A phenylalanine stands out from a helix in the middle of this site, with nonpolar side chains on one flank and lysines and arginines on the other. The target is an ECF-subfamily RNA polymerase sigma-70 factor from Chitinophaga.

Target sequence: MELLDRIRQGDEAAFGNFFDEHHANLFFFFRKKTGSDFLAEELVQLTFIKLWNNRHGLNLAVALPVQLFRIARTTLIDKLRTEAVANKRMDALSEALETTVATPSLYEEKEVMERLHAAINKLPPARRTIFRMNRLEGFTHKEIAHHLNISPRTVEHQISHAVRQLLQWLF

Starting design, a helical minibinder of 83 residues: MDYEKIYNEVMKVKNAKELKEYFDRVIEEILEKVNSSEVLDDIVFFTKLLPTPTDPERLKVLLEFQDRVEELLEEKEEEEANQ

Folding the sequences together gives this model.
């Protein structure tokens, strides 16, 4: 029975073998495209999750590695588009944060600031502290890591999660 | 680039000379149509998904093809870095 047929039928062991065969090549492909170990790991996981979740719709006339290649490329493209949108929203968030810190203003700006403050207060306490140190108080990731005695990778993760939560709650 | 066609031809071709002639044509298509390292990166990745031949002669041909595409990528990356 061919690999594609076994995977379509829900054979987790066959899928795991396919994952083991290709995941390293996917990681290096995504790492080269994105410049980020974290994004590359996420994209590998997303690619294989998409393949598994859509296994019943796989085209039996197309070799599975070709379908993996297509899913990997579309997953990368979709992630890069989402990041471009997030960067525009990040610029808007950064502008709002500067307004919040710098000066009080009109009723409309006050309402935006109140929504922003409320969203920040919904962050888990440790994440909120790290976000405030970086975005409101201007500490670098390295300075925060040193001050809090945690890894810079942990600081980056916390800030990334904070931004994602704020964007979800505000937009 | 028609990646599905390339995959199918590698599966179909059993003769190493014929496979080399096919890969030479794929290289010509790359040279004519591919103008960016981003697309060459995609092609390099795709070549590593191709089926691995069990015989030494076709395996050598595949490895030489992979090396040639990587050389094209390196040349394009160097060219783009100097722009």
């Amino acid at each position: 029975m061919e690999l594609l047929d076994r995977i379509r039928q829900g054979d987790e062991a066959a899928f795991g073998n396919f994952f083991d065969e290709h995941h390293a090549n996917l990681f290096f492909f995504f790492r080269k495209k994105t410049g980020s170990d974290f994004l590359a790991e996420e994209l590998v996981q997303l690619t294989f999750i998409k393949l598994w979740n859509n296994r019943h719709g796989l085209n039996l006339a197309v070799a599975l590695p070709v379908q993996l290649f297509r899913i990997a490329r579309t997953t990368l493209i979709d992630k890069l588009r989402t990041e471009a949108v997030a960067n525009k929203r990040m610029d808007a968030l950064s502008e709002a944060l500067e307004t919040t810190v710098a000066t009080p203003s009109l009723y409309e700006e006050k309402e935006v600031m109140e929504r922003l403050h409320a969203a920040i207060n919904k962050l888990p306490p440790a994440r909120r502290t790290i976000f405030r140190m970086n975005r409101l108080e201007g500490f670098t990731h390295k300075e925060i890591a040193h001050h809090l005695n945690i890894s810079p990778r942990t600081v980056e993760h916390q800030i990334s999660h904070a931004v994602r939560q704020l964007l979800q709650w505000l937009f | 680039m028609d990646y599905e066609k390339i995959y199918n031809e590698v599966m179909k071709v059993k003769n190493a000379k014929e496979l080399k002639e096919y890969f030479d044509r794929v290289i010509e298509e790359i040279l004519e149509k591919v103008n960016s390292s981003e697309v060459l990166d995609d092609i390099v990745f795709f070549t590593k998904l191709l089926p691995t031949p069990t015989d030494p002669e076709r395996l050598k041909v595949l490895l030489e093809f992979q090396d040639r595409v990587e050389e094209l990528l390196e040349e394009k990356e160097e060219e783009e870095a100097n722009q």

All complexes here are modeled, and the binding outcomes drawn from them are predictions, not measurements.

That central target residue is F69, and the binder's Y3, F45, F46 and L49 gather around it. The binder's third helix also presents E38, D41 and D42 to the target's basic patch of K32, K33 and R73. Its first helix rests E4 and Y7 against the target stretch from V62 to R70. This design is the current lead at the outset, and every edit is to the binder.

Step 1 makes D41→L and F46→Y, and computed binding goes down sharply. D41 forms a salt bridge with target K32, and F46 lies against target F69. The variant cannot be placed reliably, so its contacts are unknown. The lost charge, the added hydroxyl or both could be responsible, and neither edit is kept.

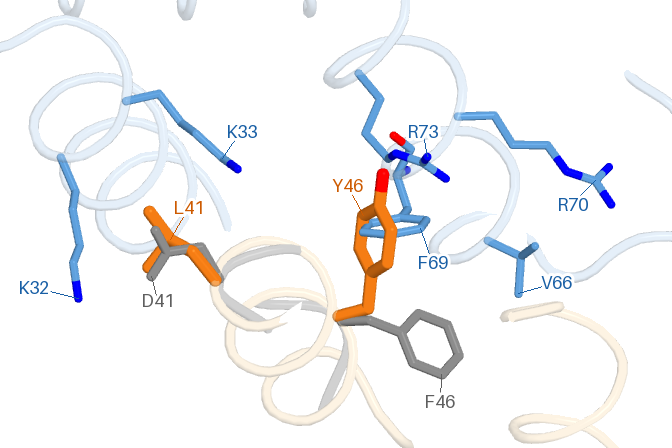
F46→Y and D41→L overlaid on the earlier pose, with old side chains gray, new ones orange and target residues, including K32, K33 and F69, blue. These views use one predicted model apiece and draw its polar contacts as dashes; some don't hold up in repeat predictions, and the text doesn't count them.

Step 2 combines E38→M, D41→L and L49→Q, which is predicted to be very damaging. Acids facing target K32 and K33 disappear, and a polar amide replaces the leucine nestled among target H22, P65 and F69. No dependable complex emerges, and the loss cannot be assigned to any one edit.

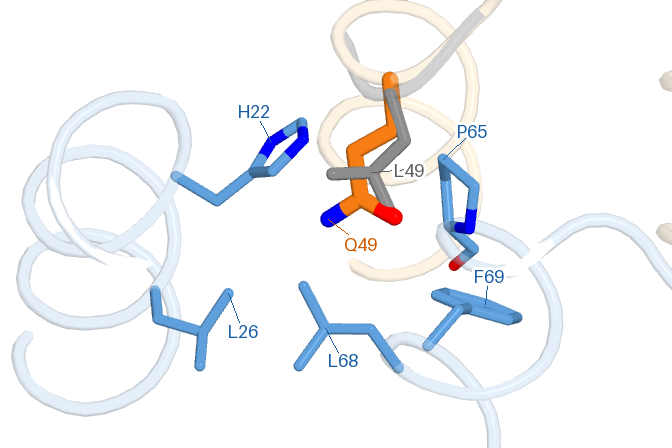
L49→Q overlaid on the earlier pose, among target H22, P65 and F69.

With E4→L alone in step 3, computed binding falls steeply. E4 touches target V62 and pairs with target R70. Leucine could offer nonpolar contact but no salt bridge, so the charge pair probably matters, although the variant's placement is too uncertain to confirm this.

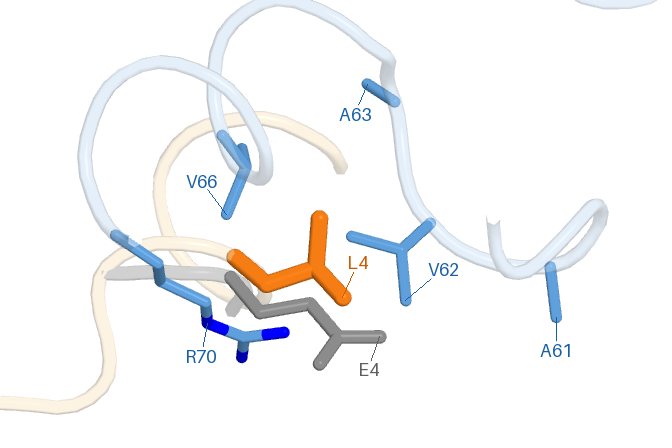
E4→L on the earlier pose, near target V62 and R70.

Step 4, F46→D, is predicted to be highly damaging. The ring that meets target F69 gives way to a small carboxylate, and the model finds no convincing arrangement. Burying a charge against an aromatic surface is a likely cost. The starting design remains the current lead.

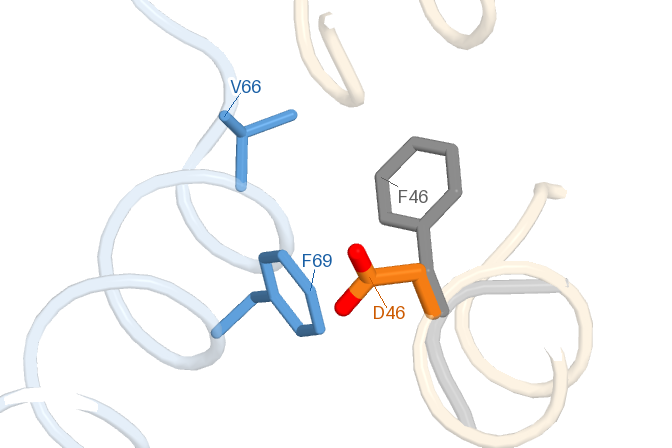
F46→D on the earlier pose, beside target V66 and F69.

Step 5 makes D41→E, and computed binding goes up. The aspartate touches and pairs with target K32, whereas the glutamate lies against both K32 and K33 and moves the salt bridge to K33. An extra methylene seems to give the same charge a better reach across these lysines. This variant becomes the current lead.

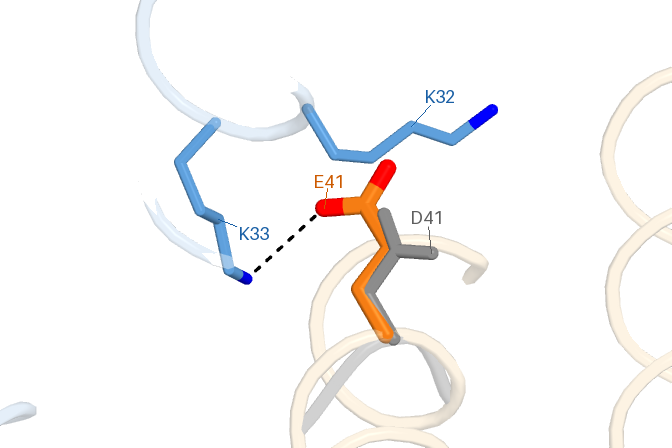
D41→E beside target K32 and K33.

In step 6, V10→Y, V13→A and E41→D together are predicted to be damaging. The restored aspartate touches both target lysines, but its salt bridge returns to K32, and binder F46 gains contact with target V66. Positions 10 and 13 have no lasting target contact before or after. Undoing step 5 plausibly explains the decline, though the other edits may contribute. E41 stays.

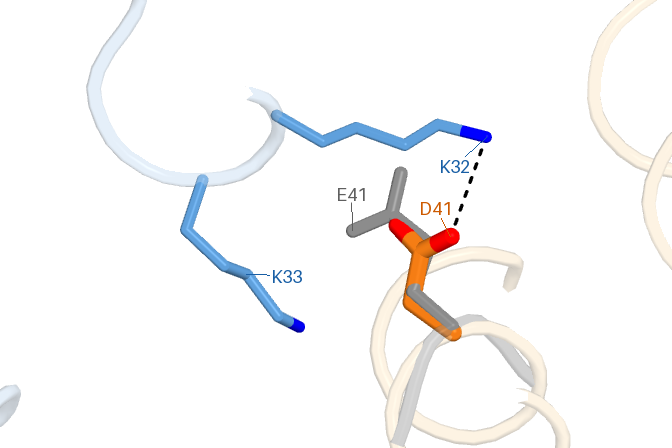
E41→D near target K32 and K33, with the old binder overlaid on the new pose.

Step 7 tries E41→M, and computed binding drops a long way. Methionine is long and flexible like glutamate, but cannot form its salt bridge with target K33. The variant has no trustworthy placement, which suggests that reach without charge is insufficient here.

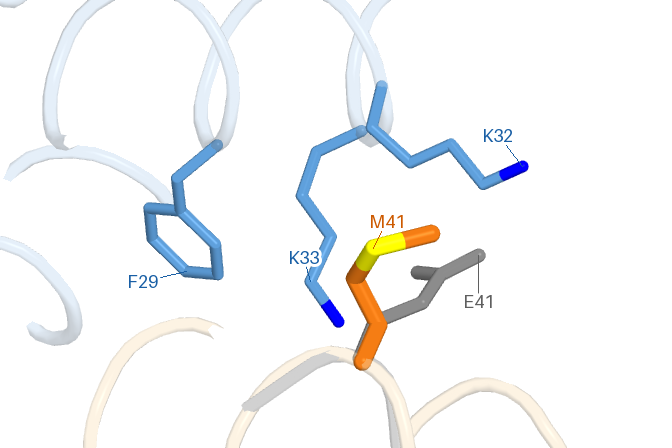
E41→M on the earlier pose, with target F29, K32 and K33.

Step 8 pairs E38→D with T54→E and is predicted to be advantageous. D38 keeps the backbone hydrogen bond to target K33 and adds a salt bridge to it, while a contact between binder F45 and target A72 is lost. Loop position 54 makes no steady target contact in either form. The new bridge is an appealing explanation, but extra negative charge at 54 could also suit this basic site. Both edits enter the current lead.

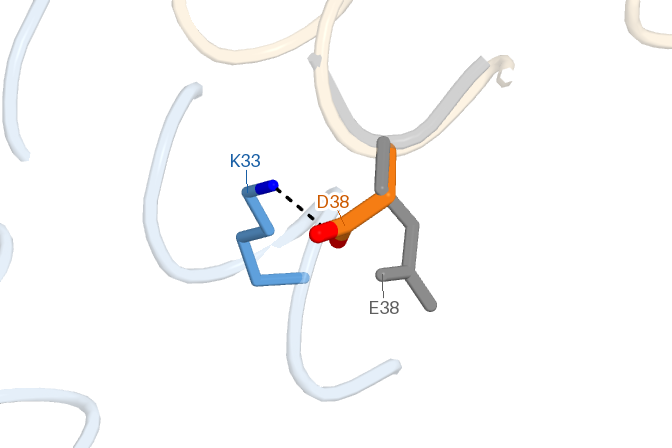
E38→D beside target K33.

After F46→N and L49→I in step 9, computed binding is far lower. Both original side chains touch target F69, and the variant settles into no reliable pose. Asparagine removes an aromatic surface, while isoleucine branches closer to the backbone than leucine and may fit less well. Their effects cannot be separated.

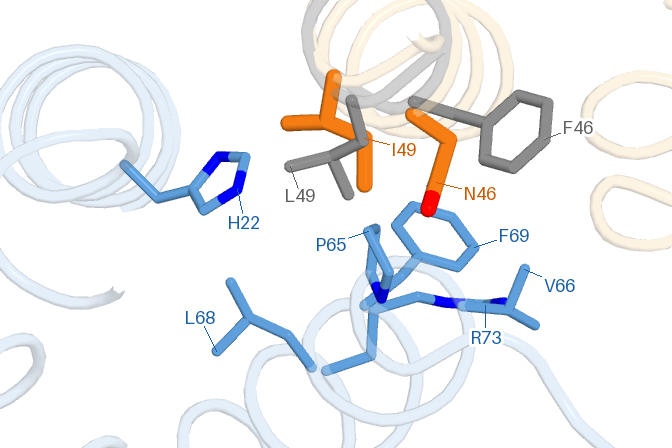
L49→I and F46→N on the earlier pose, with target H22, P65 and F69.

Step 10 introduces M11→A and V13→A, and computed binding rises. Neither position, in the first helix and the following loop, holds a steady target contact before or after, so contacts do not explain the gain. An effect on the binder's own fold is possible. Both alanines are carried forward.

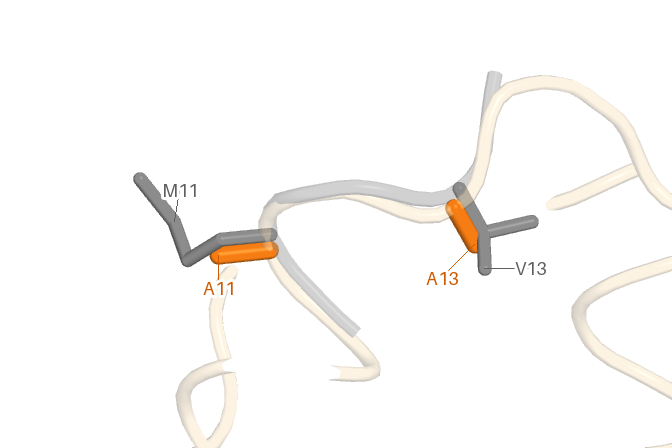
M11→A and V13→A, with no target residue near enough to draw.

Step 11 brings D38→E, D42→F and E77→R, a set predicted to be severely damaging. In the current lead, D42 lies against target F29 and F69 and bridges to K33 and R73, while binder E77, on the fourth helix, pairs with target K32. The edits remove one charge, reverse another and lengthen the acid at 38. Poorer charge matching is a reasonable inference, but there is no credible complex to inspect.

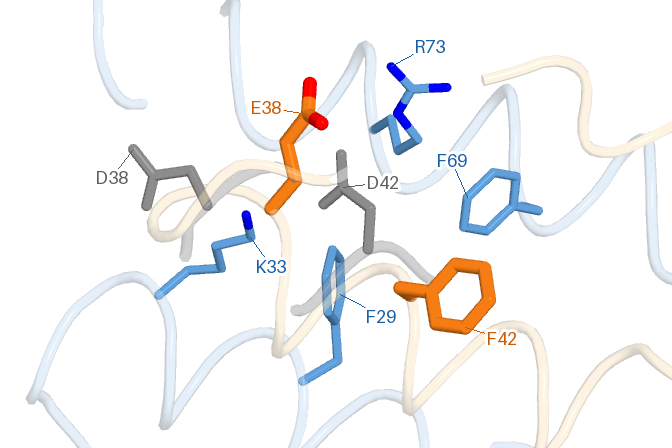
D42→F and D38→E on the earlier pose, with target F29, K33, F69 and R73.

Y7→F, L49→F and E77→Y make up step 12, and computed binding goes down heavily. F7 retains the tyrosine's contacts with target A63, P65 and V66. F49 gains target L26 and L68 but leaves F69, and Y77 only grazes target K32, with the salt bridge gone. Nearby packing shifts too: binder D42 trades target F69 for R73, and binder F45 trades target N25 for A72. Either the rearrangement or the lost charge could be costly.

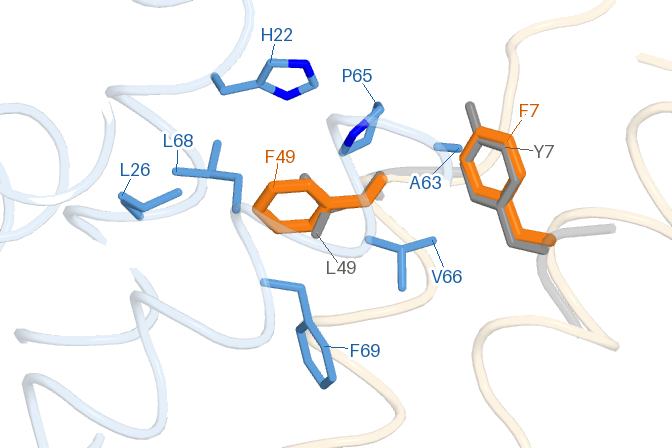
L49→F and Y7→F among target H22, L26, P65, V66, L68 and F69.

Step 13, E41→Q, is predicted to be strongly damaging. Glutamine nearly matches glutamate in shape but is neutral, and the model no longer places the binder with confidence. Together with the methionine result, this points to the negative charge beside target K32 and K33 as the important feature.

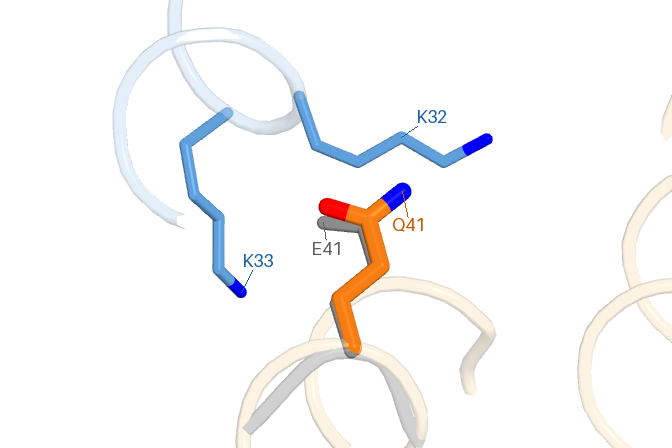
E41→Q on the earlier pose, beside target K32 and K33.

Step 14 makes L31→K, R58→M and L63→E, and the combination is predicted to be advantageous. These positions, on the second and fourth helices, have no persistent target contact in either version, so the interface offers no direct explanation. Altered helix packing or charge distribution might be involved. All three join the current lead.

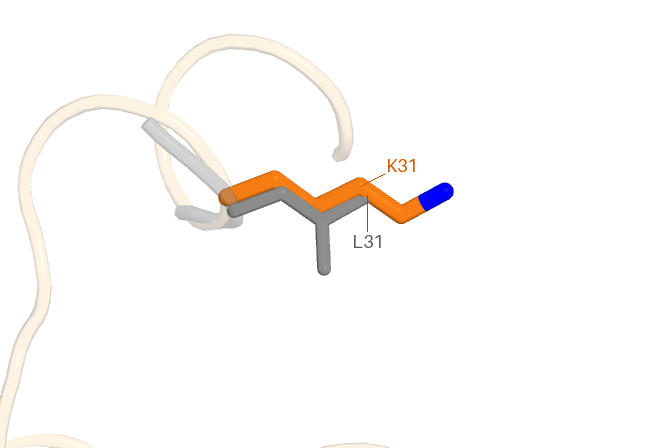
L31→K, with no target residue close enough to show.

With E41→R, D42→S and F46→Y in step 15, computed binding plunges. A positive side chain now occupies the position facing the target lysines, the acid that bridges target K33 and R73 is gone, and the ring beside target F69 gains a hydroxyl. No reliable pose results. Tyrosine at 46 again accompanies the loss of an acid, so its own effect is unknown.

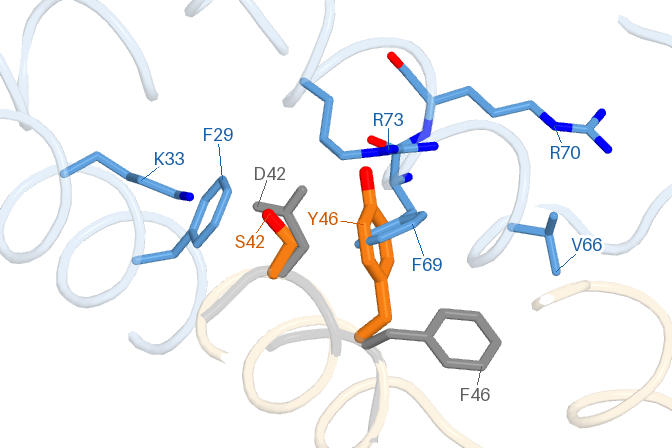
D42→S and F46→Y on the earlier pose, near target F29, K33, F69 and R73.

Step 16, E4→D with Y7→W, is predicted to be tolerated, leaving computed binding about level. W7 meets the same target A63, P65 and V66 as the tyrosine. D4 loses the salt bridge and merely brushes target V62, A63, V66 and R70. This qualifies step 3: a nearby acid may suffice without a firm bridge, or the larger ring may offset a loss. The current lead is unchanged.

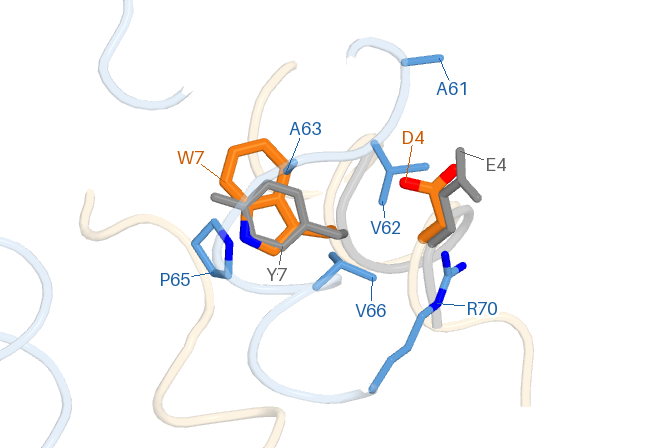
Y7→W and E4→D beside target V62, A63, P65, V66 and R70.

Step 17 makes E41→A and F46→L, which is predicted to be very damaging. Alanine cannot pair with target K33, and leucine offers target F69 a smaller, nonaromatic partner. The variant's position is unresolved. Since neutralizing 41 is already costly alone, little can be concluded about leucine at 46.

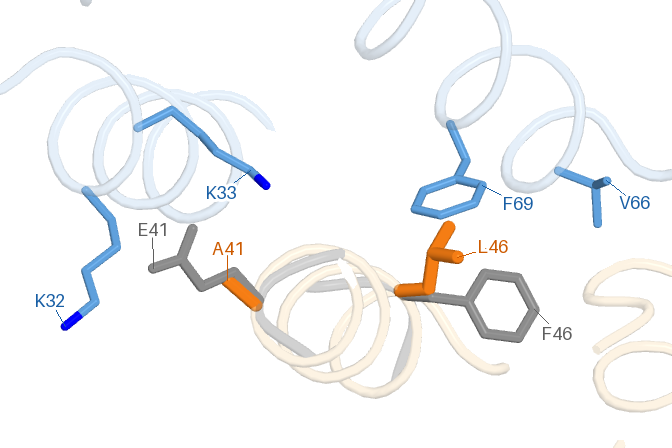
E41→A and F46→L on the earlier pose, with target K32, K33, V66 and F69.

Step 18 isolates L49→F, and computed binding goes down sharply. The ring keeps the leucine's contacts with target H22, P65 and F69 and adds L26 and L68, but binder D42 loses its contact with F69. The bulkier side chain may disturb how the third helix sits, despite touching more of the target. It could also account for much of the decline in step 12. L49 stays.

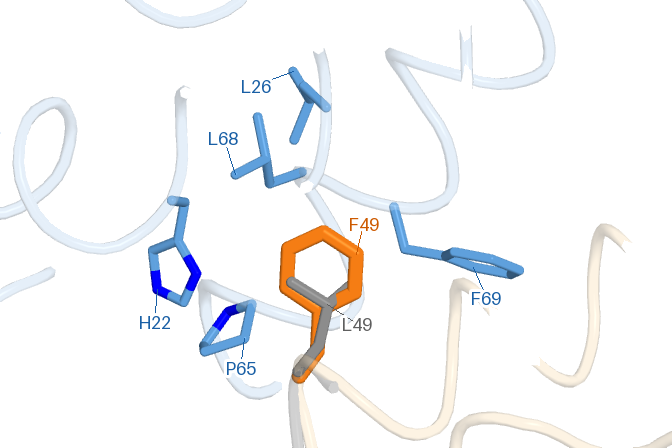
L49→F among target H22, L26, P65, L68 and F69.

The best design overall is the one from step 14, with predicted binding far above the start. It carries M11→A, V13→A, L31→K, E38→D, D41→E, T54→E, R58→M and L63→E.

Final sequence: MDYEKIYNEVAKAKNAKELKEYFDRVIEEIKEKVNSSDVLEDIVFFTKLLPTPEDPEMLKVLEEFQDRVEELLEEKEEEEANQ

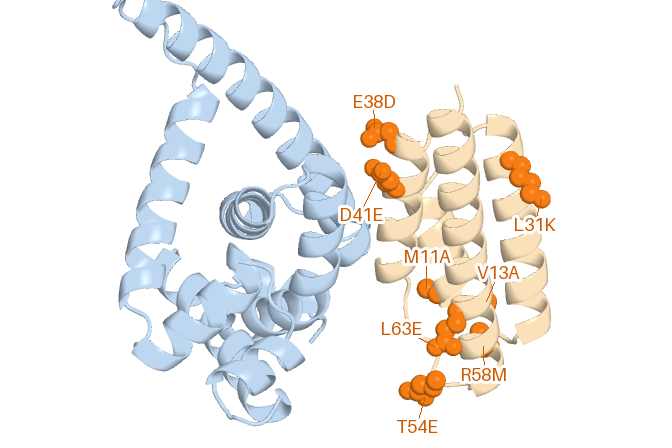
The whole final complex, with the target pale blue, the binder pale orange and side chains that differ from the start as orange spheres.

For this target, the predictions favor a closely fitted nonpolar center bordered by acids. Binder Y3, F45, F46 and L49 surround target F69, with F45 also covering target N25, L26 and F29. Phenylalanine at 46 and leucine at 49 are the best supported choices, while the roles of Y3 and F45 rest on modeled contacts alone. Facing target K32, K33 and R73, the favored binder set is D38, E41, D42 and E77. The evidence is clearest at 41, where glutamate outperforms aspartate and the neutral replacements fall far behind. On the first helix, the predictions favor an acid at 4 near target R70 and accommodate an aromatic ring at 7 over target P65 and V66. They argue against neutralizing or reversing the interface acids, placing a carboxylate at 46, and enlarging 49 to phenylalanine.